# Reshaping a nanobody against an Anaerolineae nucleotidyltransferase domain

The target was a nucleotidyltransferase domain-containing protein from an Anaerolineae bacterium: MTDSVRDHLGIDDLIKDKREAIIQLAAQYGASNVRVFGSVARGDANESSDIDLLIDQDWSRLSGWGGMALVVALEELLGRKVDVATVEELKPHIQKQALKEAVRL

The starting binder was a 125-residue nanobody (VHH): QVQLVESGGGSVQAGGSLRLSCAASGSTSGIVRYGWFRQAPGKEREGVAALIVERGSTYYADSVKGRFTVSLDNAKNTVYLQMNSLKPEDTALYYCAAKDLSLSGYSVGSSWYYWGQGTQVTVSA

Computed backbone of the complex, before any changes:
């Protein structure tokens, strides 16, 4: 009998050696300054946690899926759900915490 | 859990104007971004405009800057696209989209893109 759920997971557990791949993929879709925030950045994620990424987006490069193509590609790369946000999309109190805990890739 | 319904499409001569509407209903409190997209026959769907709900910031594709304006009436949960100085190249099926983003750390947040069925815009030379 083994533990069924790992917890206290962080960047090294869930991003691993894929930092550069994430950055290159984001750039293809006009996204830069890729950072991790949320539970993964805090080191308190578990096996079911989404990976939360914070980006700067060049909106002049909107494509057919409006950034969904990036999310799908990241989920394929990372093998789990990924949520992508810009700072201006976040509510002010969430902004403050996200920026404080964000870890640049 | 969000439904988007576009309206306001139609036919117009080059140089004319149209205003598209996108009425959002359902669980709309989590929407953080609205977008307008378009797809012409035989071409890939492309982004036209985006609006960030929290800040009211707007962004446009280079091909429509200065001609198109996106806006939001929060009371009606309705997004508009005012299209001025229309060109034949603007002919396309126009879609409204919305992004729902939950960042509480508790929810299984997702980058949902809800899509409408589209409204046709045809611009004659």
């Amino acid at each position: 009998m083994t533990d069924s759920v790992r917890d206290h997971l962080g960047i090294d557990d869930l991003i691993k050696d894929k930092r550069e791949a994430i950055i290159q993929l984001a750039a293809q879709y006009g996204a830069s300054n890729v950072r991790v925030f949320g539970s993964v950045a805090r080191g308190d994620a578990n096996e079911s946690s989404d990976i939360d990424l914070l980006i700067d987006q060049d909106w002049s490069r909107l494509s057919g899926w409006g950034g969904m193509a990036l999310v799908v590609a990241l989920e394929e790369l990372l093998g789990r759900k990924v949520d992508v946000a810009t700072v201006e999309e976040l509510k002010p109190h969430i902004q403050k915490q996200a920026l404080k805990e964000a870890v640049r890739l | 859990q969000v439904q988007l319904v576009e309206s306001g499409g139609g036919s117009v001569q080059a140089g004319g104007s149209l205003r598209l509407s996108c009425a959002a209903s359902g669980s709309t409190s989590g929407i953080v971004r609205y977008g307008w997209f378009r797809q012409a026959p035989g071409k890939e769907r492309e982004g036209v405009a985006a609006l960030i709900v929290e800040r009211g910031s707007t962004y446009y594709a280079d091909s429509v800057k200065g001609r198109f304006t996106v806006s939001l009436d929060n009371a009606k949960n309705t997004v508009y696209l005012q299209m001025n100085s229309l060109k034949p190249e603007d002919t396309a099926l126009y879609y409204c989209a919305a992004k729902d983003l939950s960042l509480s750390g508790y929810s299984v947040g997702s980058s949902w893109y809800y899509w409408g069925q589209g409204t046709q815009v045809t611009v004659s030379a």

Residues are numbered sequentially along each chain, not by an antibody scheme, and belong to the binder unless labelled as the target's. All structures and outcomes were computed, not measured.

The site included a glycine-rich target loop from Trp59 to Gly67, a strand carrying Asp83 and Val84, and a largely helical stretch from Glu88 to Ile94. All three CDRs and part of the framework met this surface. The starting nanobody served as the first lead.

## Design 1: R33N/A50L/R55L/K99S

Arg33 (CDR1) and Lys99 (CDR3) formed salt bridges with target Glu89. In CDR2, Ala50 touched target Trp59 and Arg55 hydrogen-bonded to target Gln95. The substitutions were predicted to be strongly affinity-reducing. No reliable pose emerged, possibly because Glu89 had lost its positive partners.

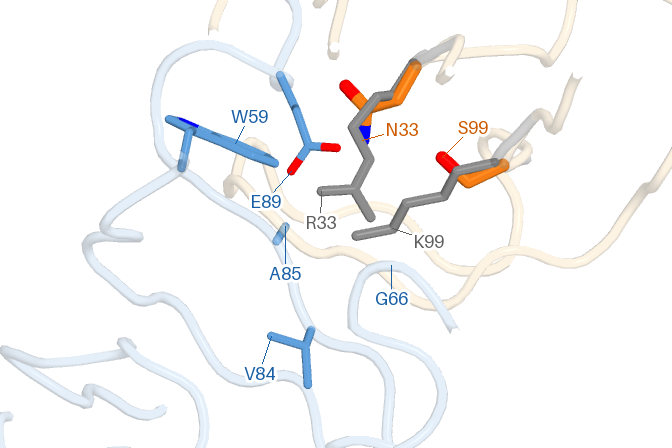
R33N/K99S laid onto the lead's pose near target Trp59, Val84 and Glu89, with old side chains gray, new ones orange and target residues blue. Only one of the repeated predictions is pictured each time, with dashes for its possible hydrogen bonds; some don't hold up in repeat predictions, and the text doesn't count them.

## Design 2: R33S/I52L/S57P

Arg33 and CDR2's Ile52 both touched target Trp59 and Glu89, while Ser57 grazed target Glu88. Modelling suggested that this variant should bind less tightly than the current lead. Neither Ser33 nor Leu52 reached Trp59, and Tyr59 lost its hydrogen bond to Glu88. Poorer coverage of the target's tryptophan may have contributed.

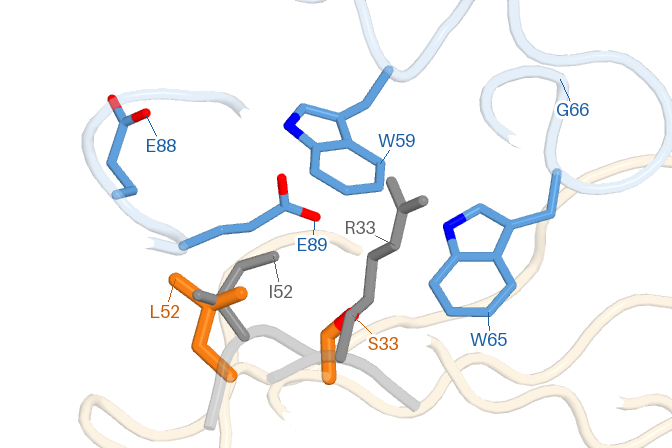
I52L/R33S near target Trp59, Glu88 and Glu89.

## Design 3: R33K/K99T/L103F

Besides pairing with target Glu89, Arg33 and Lys99 hydrogen-bonded to the target backbone at Gly66 and Val84, respectively. CDR3's Leu103 lay against target Leu90 and Ile94. The predicted effect was to reduce binding sharply, and the complex could not be modelled confidently. Position 33 stayed positive, casting suspicion on the loss of Lys99.

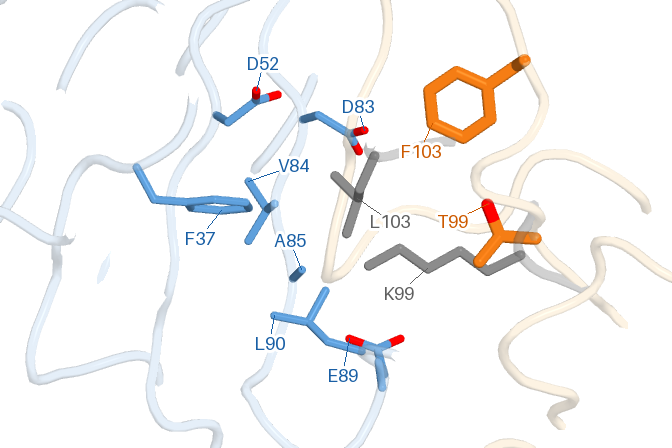
L103F/K99T laid onto the lead's pose near target Val84, Glu89 and Leu90.

## Design 4: E54W/Y59R/S110R/Y113F

In CDR2, Glu54 touched target Lys91 and Pro92, and Tyr59 hydrogen-bonded to target Glu88. In CDR3, Ser110 skimmed target Lys81, and Tyr113 met target Gly66 and Met68. The variant was a comparable predicted hit, so the lead stayed. In a shifted pose, Trp54 gained backbone hydrogen bonds and Arg59 paired with Glu88, but Arg110 sat near the like-charged Lys81. Gains and penalties may have cancelled.

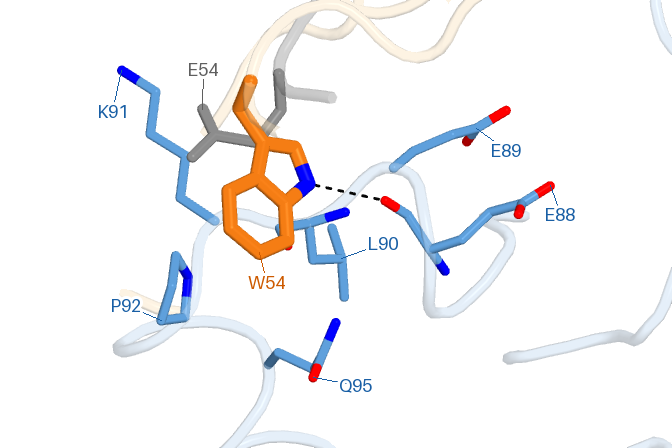
E54W near target Glu88, Leu90, Lys91 and Pro92.

## Design 5: R33A/R55N/L103F/S111L

Arg33 paired with target Glu89, Arg55 touched target Glu88, Leu103 met target Leu90 and Ile94, and CDR3's Ser111 hydrogen-bonded to target Asp83. Predicted affinity rose, and this became the current lead.

Ala33 touched target Trp65, Asn55 scarcely reached Glu88, Phe103 kept the leucine's partners, and Leu111 rested on Asp83. Tyr106 also gained target His93. Added nonpolar packing plausibly outweighed the lost polar bonds, and Arg33's salt bridge was dispensable here.

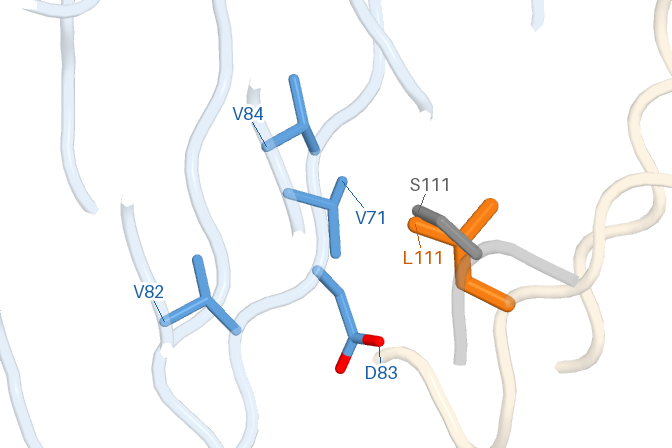
S111L near target Val71, Asp83 and Val84.

## Design 6: A33L/G109I/Y113F

Ala33 touched target Trp65, CDR3's Gly109 brushed target Asp50 and Lys81, and Tyr113 lay on target Gly67 and Met68. Calculations indicated that the substitutions favored complex formation, and all were carried forward. Leu33 spanned target Trp59 and Trp65, while Phe113 covered target Trp65, Gly66 and Met68, suggesting a better fit to this largely nonpolar patch. Ile109 made no consistent contact.

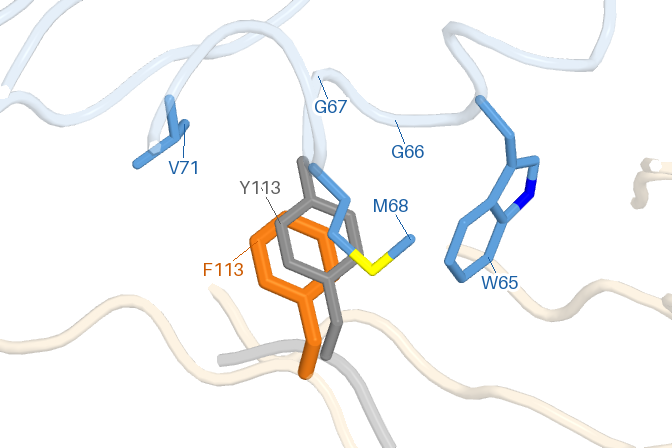
Y113F near target Trp65, Gly66 and Met68.

## Design 7: L33I/Y106L/L111M/F113D

Leu33 and Phe113 covered the target's Trp65 region, Tyr106 met target His93, Ile94 and Gln97, and Leu111 touched target Val71 and Asp83. The set was computed to be severely affinity-reducing, with no dependable pose. Placing aspartate against a nonpolar patch was one plausible cost among several.

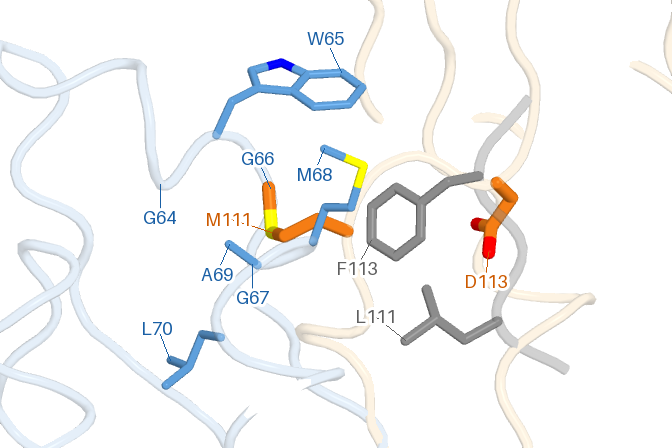
L111M/F113D laid onto the lead's pose near target Trp65, Gly66 and Met68.

## Design 8: L33I/I52T

Leu33 touched target Trp59 and Trp65, and Ile52 touched target Trp59 and Glu88. By prediction, the variant should bind far less tightly, and its placement was uncertain. Isoleucine branches closer to the backbone than leucine, and threonine is smaller and more polar than isoleucine, so either could have disturbed packing around Trp59.

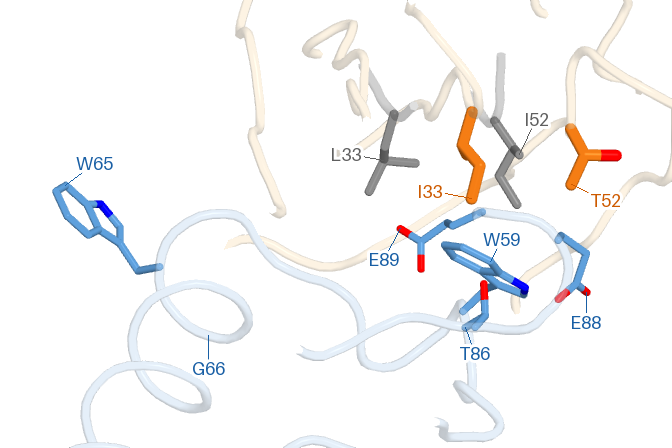
L33I/I52T near target Trp59, Trp65 and Glu88.

## Design 9: V32P/A97V

CDR1's Val32 rested on target Glu89, and CDR3's Ala97 on target Trp65. The pair reduced predicted binding. Both replacements kept those partners, and contacts elsewhere were both gained and lost, leaving no clear explanation.

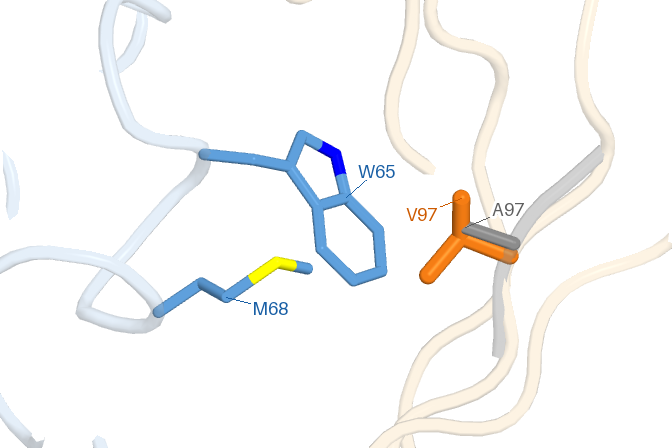
A97V near target Trp65 and Met68.

## Design 10: Y59H/G105M/L111S

Tyr59 touched target Trp59, CDR3's Gly105 grazed target Ile94, and Leu111 met target Val71 and Asp83. The variant was a weaker predicted hit. His59 and Met105 changed little locally. Ser111 regained hydrogen bonds to Asp83 but lost Val71, and Tyr106 left target His93 and Ile94. The polar bonds apparently did not repay the lost packing.

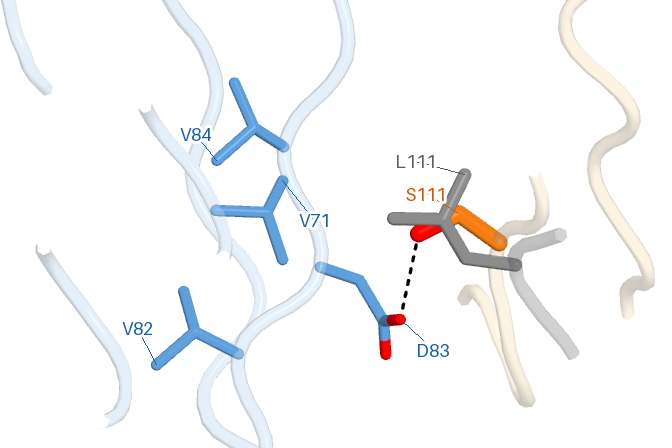
L111S near target Val71 and Asp83.

## Design 11: L33W/E54W

Leu33 lay against target Trp59 and Trp65, and Glu54 against target Lys91. With both replaced, computed affinity rose, making this the current lead.

Trp33 covered target Trp59 and Gly66. Trp54 spread along target Glu89 to Pro92 and hydrogen-bonded to the backbone of target Glu88 and Leu90. Framework Phe37 and Arg45 regained target Gly64. Tryptophan's broad ring and hydrogen-bond donor seemed well suited to position 54, although the two substitutions' contributions were not separated.

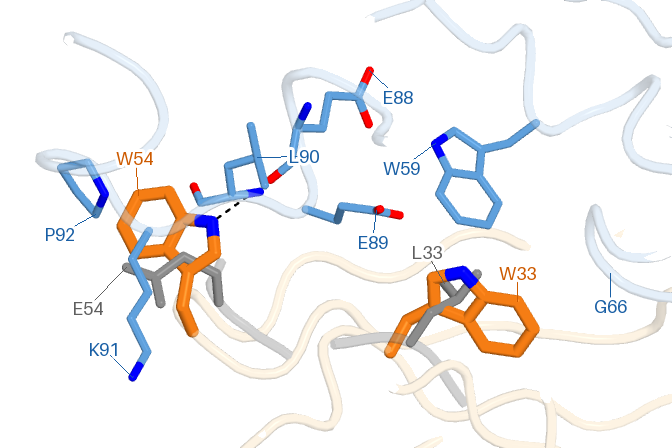
E54W/L33W near target Trp59, Gly66 and Glu88 to Pro92.

## Design 12: F103L/S110V

Phe103 touched target Leu90 and Ile94, while Ser110 barely reached target Lys81. Calculations indicated that the pair strongly disfavored complex formation. Leu103 kept only Ile94, and Val110 found no stable partner. Leucine had reached Leu90 in the starting design, but this lead apparently needed the larger ring to do so.

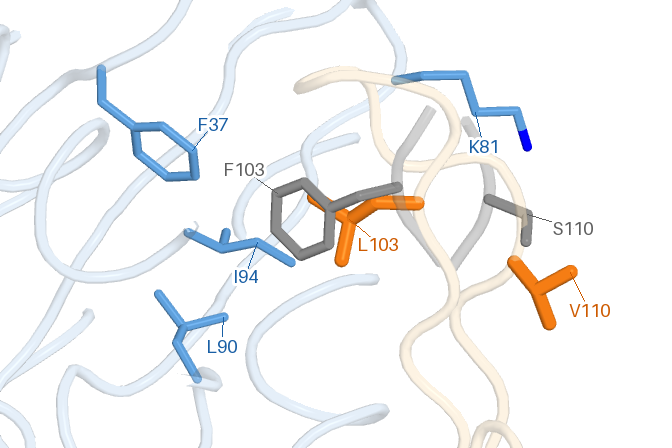
F103L/S110V near target Lys81, Leu90 and Ile94.

## Design 13: W33L/L101I/V108S

Trp33 met target Trp59 and Gly66. In CDR3, Leu101 touched target Ala85, and Val108 touched target Phe37, Asp52 and Asp83. The substitutions were predicted to be heavily affinity-reducing. The pose shifted, Ile101 left Ala85, and Ser108 lost its contacts. Because Leu33 had served in an earlier lead, the CDR3 changes probably added to the loss.

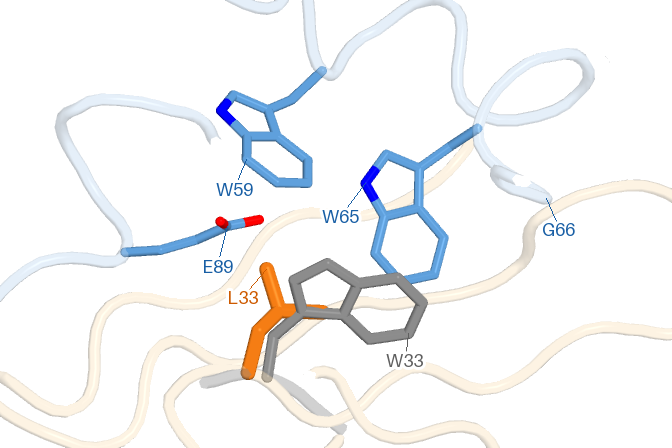
W33L near target Trp59, Trp65 and Gly66.

## Design 14: Y106G/L111A

Tyr106 lay on target His93, Ile94 and Gln97, and Leu111 on target Val71 and Asp83. The models suggested that the variant should bind less tightly. Both small replacements merely skimmed the target, and Phe113 lost Val71, consistent with these sites needing side-chain bulk.

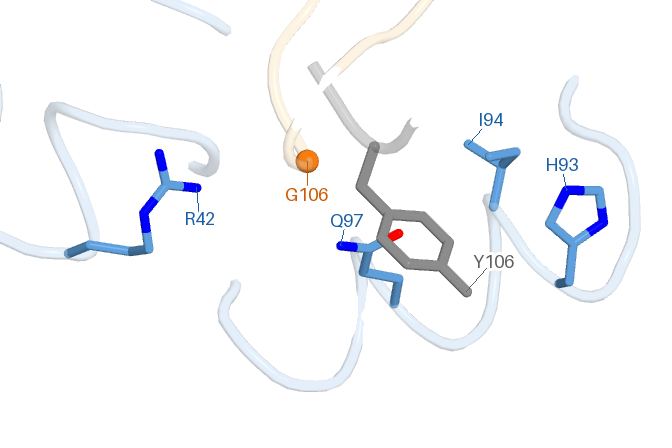
Y106G near target His93, Ile94 and Gln97.

## Design 15: L101Y/Y106D/V108Y

Leu101 touched target Ala85, Tyr106 the target helix around Ile94, and Val108 target Phe37, Asp52 and Asp83. The computed effect was a steep reduction in binding. The binder shifted, Tyr101 moved to Ile94, Asp106 left the helix, and Tyr108 only brushed Asp52. The new tyrosines may have been too large for the original CDR3 arrangement.

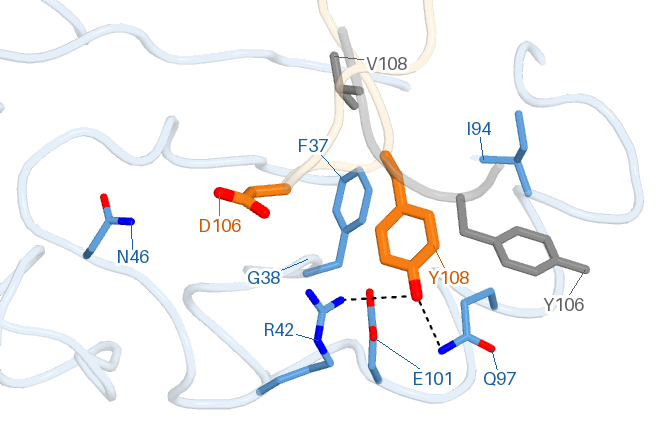
V108Y/Y106D near target Phe37, Arg42, Ile94 and Gln97.

## Design 16: Y59Q/L111F/F113L

Tyr59 touched target Trp59, while Leu111 and Phe113 shared target Val71. The variant was a much weaker predicted hit, without a trustworthy pose. Swapping the leucine and phenylalanine preserved their combined composition, so shape may have mattered, though losing Tyr59's ring could also have contributed.

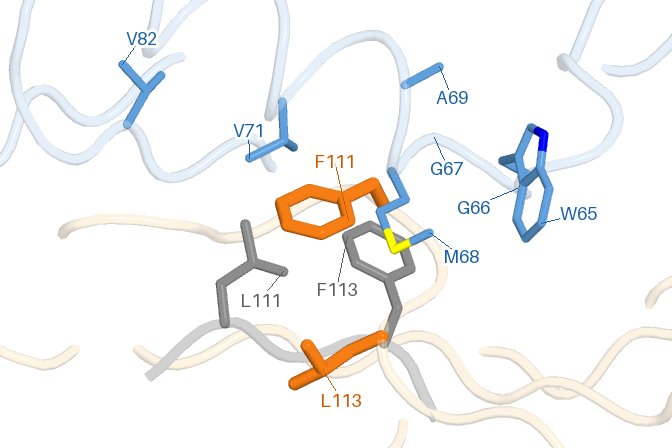
L111F/F113L laid onto the lead's pose near target Gly67, Met68 and Val71.

## Design 17: Y106E/V108R/F113M

Tyr106 and Val108 touched surfaces including target Ile94 and Phe37, respectively, and Phe113 covered target Gly67, Met68 and Val71. Predicted affinity fell greatly. In a displaced pose, neither charged replacement held a contact, despite the target aspartates that had flanked Val108, and Met113 retained only Met68. These positions seemed to depend on close packing.

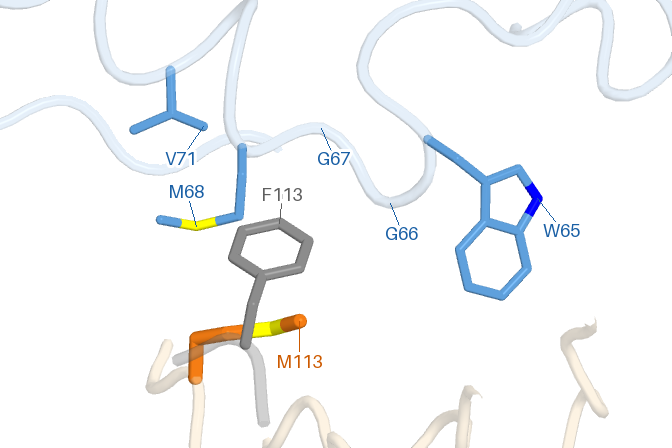
F113M near target Gly67, Met68 and Val71.

## What this target wants from a binder

Design 11 was the best overall, with a confidently modelled interface and far better predicted binding than the start. It carried R33W/E54W/R55N/L103F/G109I/S111L/Y113F: QVQLVESGGGSVQAGGSLRLSCAASGSTSGIVWYGWFRQAPGKEREGVAALIVWNGSTYYADSVKGRFTVSLDNAKNTVYLQMNSLKPEDTALYYCAAKDLSFSGYSVISLWFYWGQGTQVTVSA

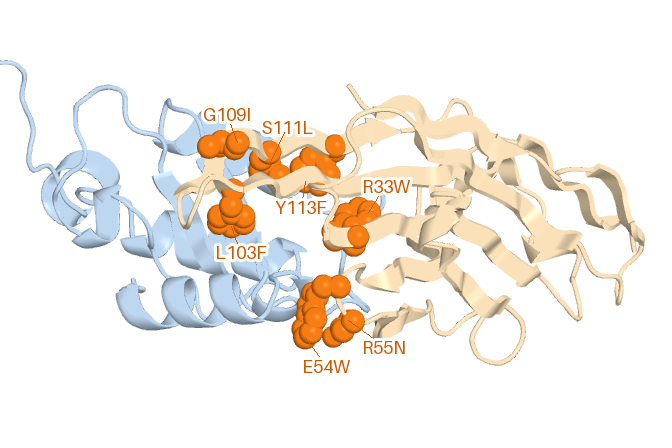
The final complex, with the target pale blue, the binder pale orange and side chains that differ from the start as orange spheres.

Substitutions always came in groups, so individual preferences remain inferences. The predictions favored broad aromatic coverage: Trp33 on target Trp59, Trp54 along target Glu88 to Pro92, Phe103 on target Leu90 and Ile94, Tyr106 on the helix at target His93, and Phe113 on target Met68 and Val71. Aliphatic side chains suited the spaces between, with Ile52 at target Trp59, Leu101 at target Ala85, Val108 at target Phe37, and Leu111 at target Val71 and Asp83.

The predictions also favored keeping Lys99, which paired with target Glu89 and hydrogen-bonded to the backbone of target Val84. They argued against isoleucine at 33, small residues at 106 or 111, and charges at 106, 108 or 113. Hydrophobicity alone was not enough, since even conservative nonpolar swaps accompanied large predicted losses.